The binder covers a surface of a Microbacterium sugar permease where strands and loops form a largely hydrophobic patch, bordered by acidic side chains. It is an 83-residue minibinder that lays its fourth helix across the patch, with its first helix and N-terminal loop along one edge. All structures and binding outcomes here are computed predictions, and none comes from an assay.

Target sequence: MGGAAIAAGAAAEQRLDSSVPPAVLQLRQPVAGRVLALSEVPDAMFTQGTMGPGLAIDPTGDTIVAPAGGTIASVFPTGHAIGLALADGTELLIHVGIDTVDMKGDGFETLVTAGDTVEAGTPLLRFDAEKIRRAGHPAITPVIVLNNEDATIEFA

Starting binder: QRYLNSEETEELTEAIREVLREYHEAGEEATMKEVLEKAVRRLRKKGFEAADELLEEVAAENSPVLRIIYRMAMIEFRFELRR

Each step makes one or more swaps in the reference, the best design so far, which at first is the starting binder.

## Step 1: Arg78Asp

The Arg78Asp mutant looks like an improvement in predicted binding. In helix 4, Arg78 rests against target Met45 and hydrogen bonds to target Thr50. Aspartate keeps only the Met45 contact and brings a like charge near target Asp43, so local chemistry does not explain the gain. The helix may settle better, since binder Ile75 and Phe79 leave Met45 for target Phe46 and Val101, respectively. Asp78 enters the reference.

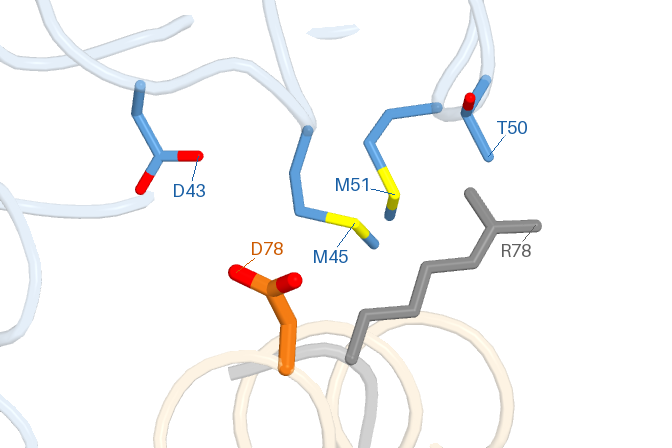
Arg78Asp beside target Asp43, Met45 and Thr50, with the old side chain gray, the new one orange and target residues blue. Dashes in these pictures mark polar contacts in a single prediction; the text follows the consensus of the predictions, so the two can differ.

## Step 2: Val65Phe

For the Val65Phe variant, predicted binding strength shrinks sharply. Val65, in helix 4, sits against target Ala73, whereas phenylalanine meets target Ser74 instead. The ring is probably too large for the space over this strand. Valine stays.

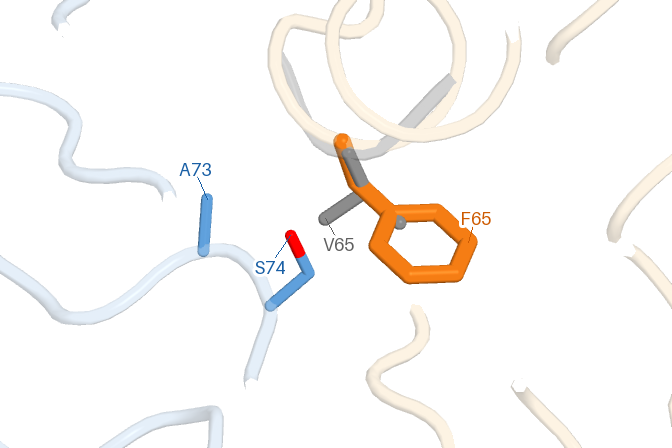
Val65Phe beside target Ala73 and Ser74.

## Step 3: Tyr3Ser, Thr9Leu and Met72Ile

With Tyr3Ser, Thr9Leu and Met72Ile, the binder is expected to bind far less tightly. In the N-terminal loop, Tyr3 covers target Thr71, Ala73, Ala114 and Gly115, while serine only grazes Ala114. In helix 1, Leu9 loses threonine's contact with target Phe76. In helix 4, Met72 reaches among target Phe76, His80, Ala81, Leu93 and His95, but the shorter, branched isoleucine keeps just Phe76 and Leu93. Any of these losses could matter, and no swap is kept.

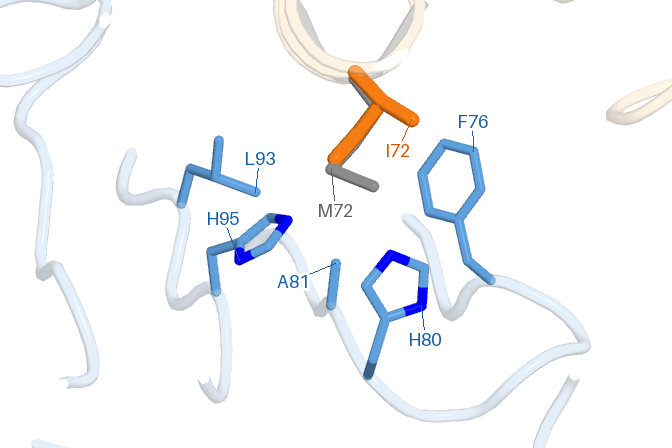
Met72Ile among target Phe76, His80, Ala81, Leu93 and His95.

## Step 4: Thr9Ser

The binding prediction for Thr9Ser is a loss. Without threonine's methyl group, the residue leaves target Phe76 and merely brushes Ser74 and Val75. Binder Thr13 and Glu76 pick up Phe76, but binder Ile68 loses it, and Met72 loses target His95. The methyl seems to help organize packing around the target's ring, and Thr9 remains.

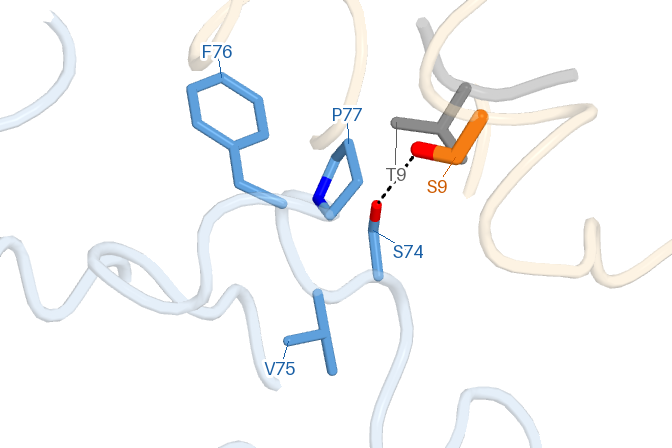
Thr9Ser near target Ser74, Val75 and Phe76.

## Step 5: Leu4Trp, Pro64Arg and Arg71Phe

As long as Leu4Trp, Pro64Arg and Arg71Phe are included together, the binder is predicted to fall far behind the reference. Loop position 4 hardly engages the target with either side chain. In helix 4, Arg64 retains proline's contact with target Glu91 but not with Ala85. Phe71 still lies against target Met51 and Leu146, though it cannot make arginine's hydrogen bond to the Leu146 backbone. The effects cannot be separated, and all three swaps are dropped.

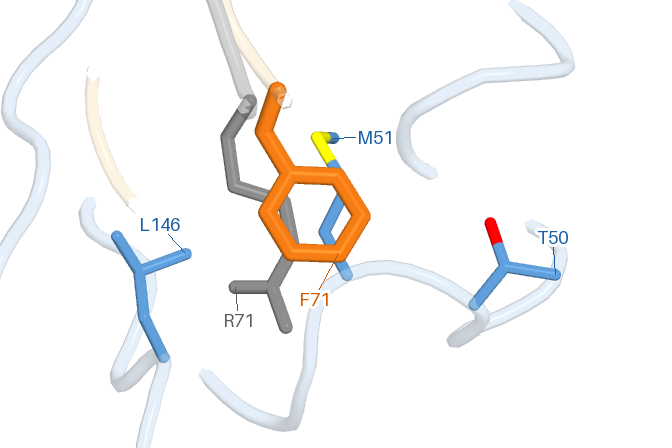
Arg71Phe beside target Met51 and Leu146.

## Step 6: Glu10Arg, Ile68Leu and Arg71Asp

The Glu10Arg, Ile68Leu and Arg71Asp variant is predicted to bind much less strongly. In the reference, Glu10 of helix 1 touches target Pro77, Ile68 of helix 4 fits against target Phe76, Gly83 and Leu146, and Arg71 bonds to the Leu146 backbone. The variant cannot be placed reliably, so its contacts are unknown. A reshaped side chain at 68 or a carboxylate near hydrophobic residues could plausibly interfere. The reference stands.

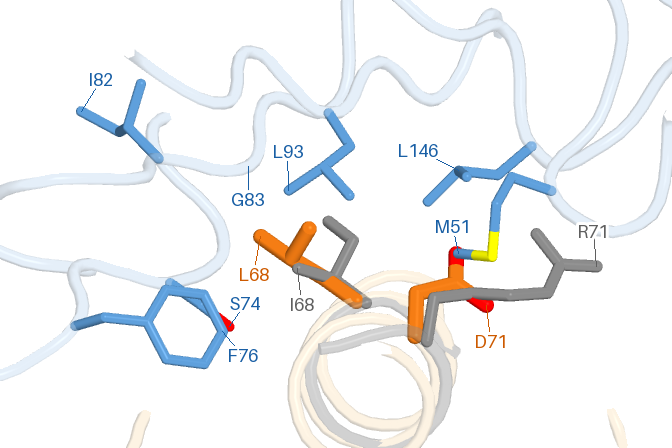
Ile68Leu and Arg71Asp, laid onto the earlier design's pose, near target Met51, Phe76, Gly83 and Leu146.

## Step 7: Phe79His

The Phe79His mutant looks like an advance in modelled binding. Phe79, late in helix 4, lies against target Asp99, Val101 and Asp102. Histidine gives up Val101 but hydrogen bonds to both aspartates. A ring that donates hydrogen bonds appears to suit this acidic rim better than a nonpolar one. His79 joins Asp78 in the reference.

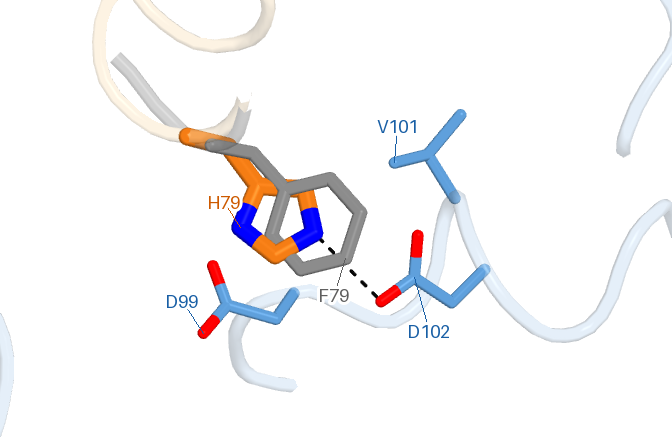
Phe79His beside target Asp99, Val101 and Asp102.

## Step 8: Tyr3Glu

For the Tyr3Glu variant, computed binding strength falls. Glutamate keeps contact with target Gly115 but lets go of Thr71, Ala73 and Ala114. A narrow, charged side chain is probably a poor substitute for a broad ring over these small residues. Tyrosine is retained.

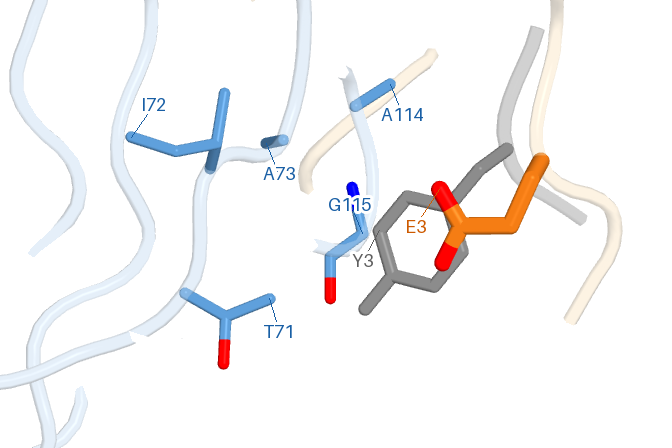
Tyr3Glu near target Thr71, Ala73, Ala114 and Gly115.

## Step 9: Asp78Gly

With Asp78Gly, the binder is expected to bind about as tightly. Glycine removes the like charge near target Asp43 along with most of the contact with Met45. These effects may cancel, or the gain in step 1 may owe more to removing arginine than to adding aspartate. The reference keeps Asp78.

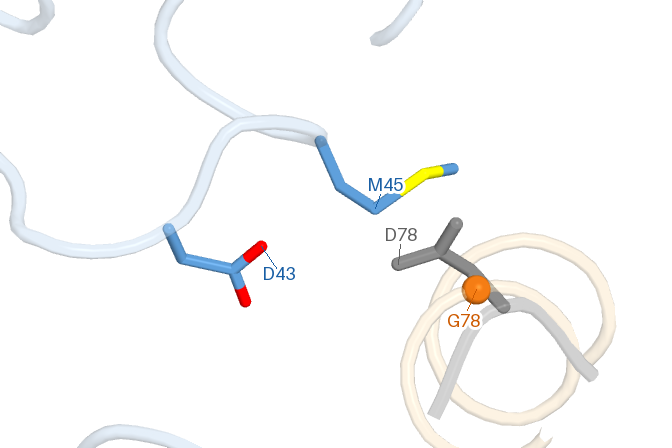
Asp78Gly beside target Asp43 and Met45.

## Step 10: Tyr3Arg

The binding prediction for Tyr3Arg is a large loss. Arginine replaces tyrosine's broad packing with a hydrogen bond to the backbone of target Gly115. The binder shifts, and its Ser6 and Thr9 part from target Pro77 and Phe76, respectively. Together with step 8, this suggests that the ring provides a grip that neither charge can replace. Tyr3 stays.

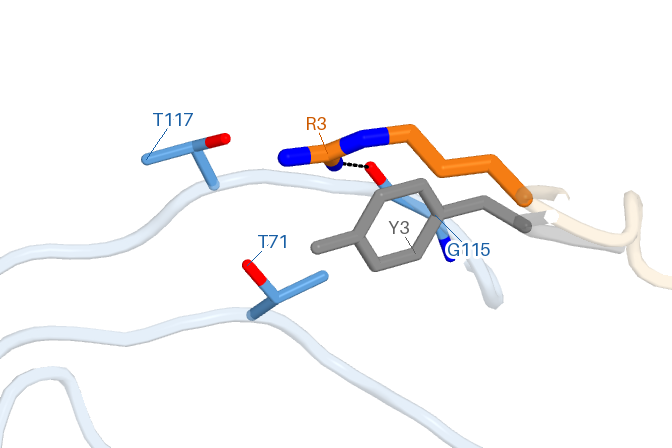
Tyr3Arg near target Thr71, Gly115 and Thr117, with the old binder laid onto the new pose.

## Step 11: Glu76Gly

With Glu76Gly included, the binder is predicted to track the reference closely. Binder Glu76, in helix 4, only skims target His80 and Val101, and glycine makes no lasting contact. There is apparently little to lose here. The swap is not carried forward.

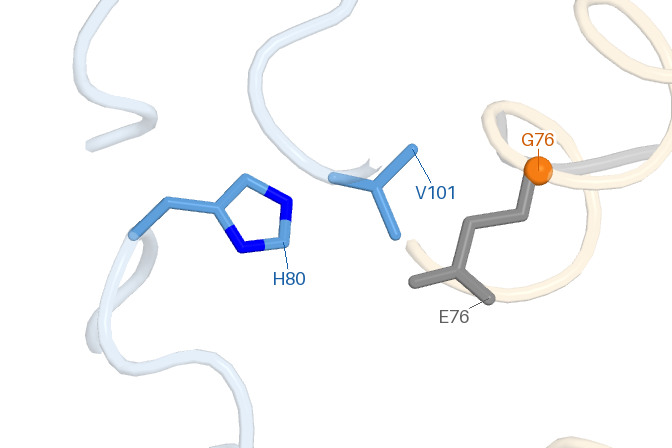
Glu76Gly near target His80 and Val101.

## Step 12: His79Tyr

The His79Tyr variant is expected to bind about as strongly as the reference. Tyrosine keeps the hydrogen bond to target Asp102 and trades the one to Asp99 for contact with Val101. This fits the idea that the site favors a ring with a hydrogen bond donor. His79 remains.

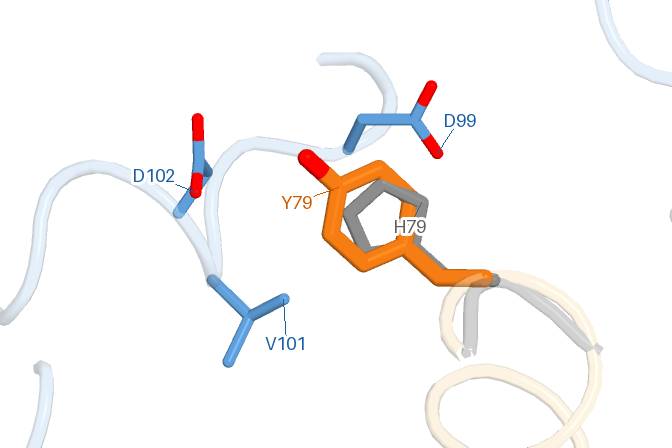
His79Tyr beside target Asp99, Val101 and Asp102.

## Step 13: Ser6Asn

In predicted binding, the Ser6Asn mutant looks like a wash. Both side chains touch target Pro77 from helix 1, although binder Glu10 loses its own contact with that proline. Exchanging small polar residues seems to add nothing, so the reference is unchanged.

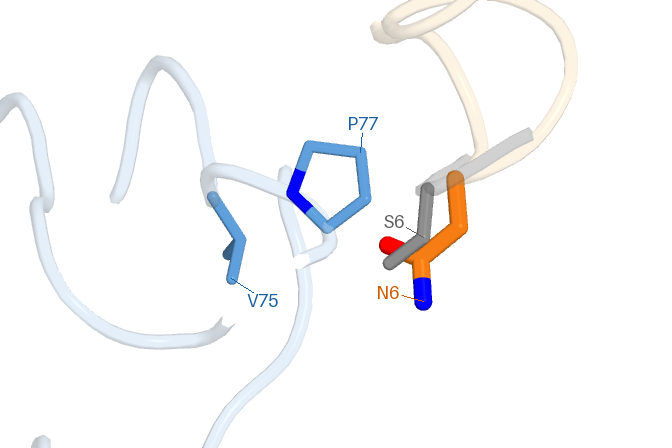
Ser6Asn near target Val75 and Pro77.

## Step 14: Val65Phe, Asp78Leu and His79Gln

For the Val65Phe, Asp78Leu and His79Gln variant, modelled binding strength drops steeply. The binder shifts, leaving Phe65 in only faint contact with target Ala73 and Ser74. Leu78 still meets target Met45, while Gln79 touches Met45 and Asp99 without histidine's hydrogen bonds. Val65Phe is very costly alone in step 2 and could account for the loss, so we learn little about its companions. None is adopted.

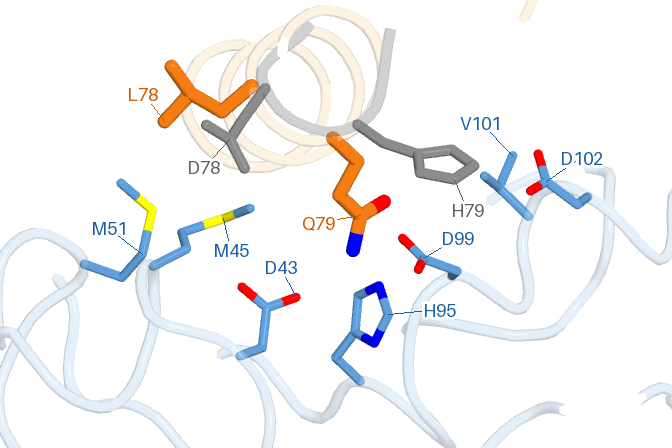
His79Gln and Asp78Leu near target Asp43, Met45, Asp99 and Asp102.

## Step 15: Ser6Leu, Glu61Gly and Arg71Ala

With Ser6Leu, Glu61Gly and Arg71Ala, the binder is expected to bind more tightly. Where serine reaches only target Pro77, Leu6 spans the hydrophobic run of Val75, Phe76 and Pro77. Loop position 61 has no stable target contact before or after. Ala71 still touches target Leu146 but gives up Met51 and the backbone hydrogen bonds, while binder Arg67 gains packing against target Glu91, Leu146 and Asn147. Leucine's wider coverage is a plausible cause, but no variant isolates it. All three swaps enter the reference.

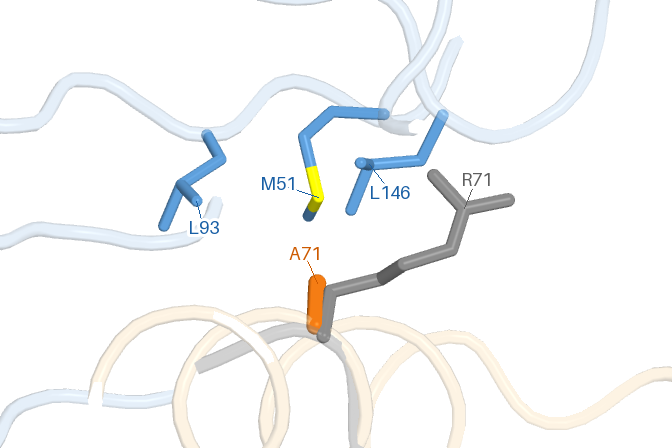
Arg71Ala beside target Met51, Leu93 and Leu146.

## Step 16: Ile68Gly, Ile69Arg and Arg82Tyr

The binding prediction for Ile68Gly, Ile69Arg and Arg82Tyr is a heavy loss. Both isoleucines of the reference press against target Phe76, and Arg82 forms salt bridges with target Asp43 and Asp99. The variant sits in a different pose, where Gly68 and Tyr82 scarcely reach the target and Arg69 pairs with target Glu91. That salt bridge apparently cannot repay the lost packing and charge pairing along helix 4. The swaps are discarded.

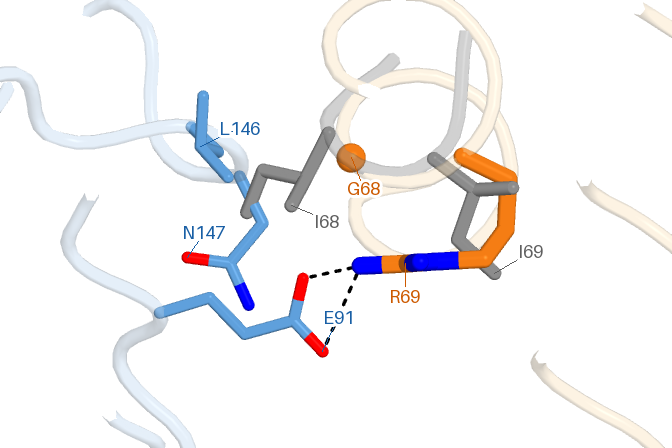
Ile68Gly and Ile69Arg near target Glu91, Leu146 and Asn147, with the old binder laid onto the new pose.

## What the target favors

The best design is the reference from step 15, carrying Ser6Leu, Glu61Gly, Arg71Ala, Arg78Asp and Phe79His. Its predicted binding is far better than the starting binder's, and its interface is modelled with confidence.

Final binder: QRYLNLEETEELTEAIREVLREYHEAGEEATMKEVLEKAVRRLRKKGFEAADELLEEVAAGNSPVLRIIYAMAMIEFDHELRR

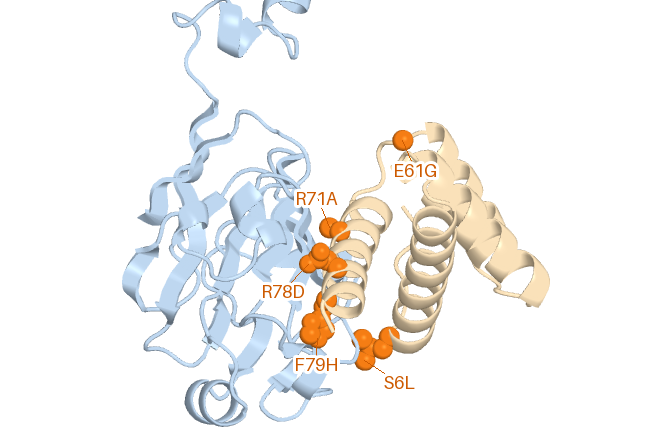
The final complex, with the target pale blue, the binder pale orange and side chains that differ from the start as orange spheres.

The predictions favor a hydrophobic center built around target Phe76. Binder Ile68, Ile69 and Met72 meet it from helix 4, and Leu6 and Thr9 from helix 1, though only Thr9 is tested against a replacement on its own. Beside this center, they favor tyrosine at binder position 3 and a compact valine at 65, both against target Ala73.

At the acidic rim, they favor a hydrogen-bonding ring, histidine or tyrosine, at binder position 79, and the best design also retains salt bridges from Arg67, Arg82 and Arg83. Binder positions 76 and 78 tolerate glycine, and 71 can be alanine, at least alongside Leu6 and Gly61. The predictions argue against a charged residue at 3, serine at 9, a bulky ring at 65, arginine at 78, and combinations that strip hydrophobic packing from helix 4.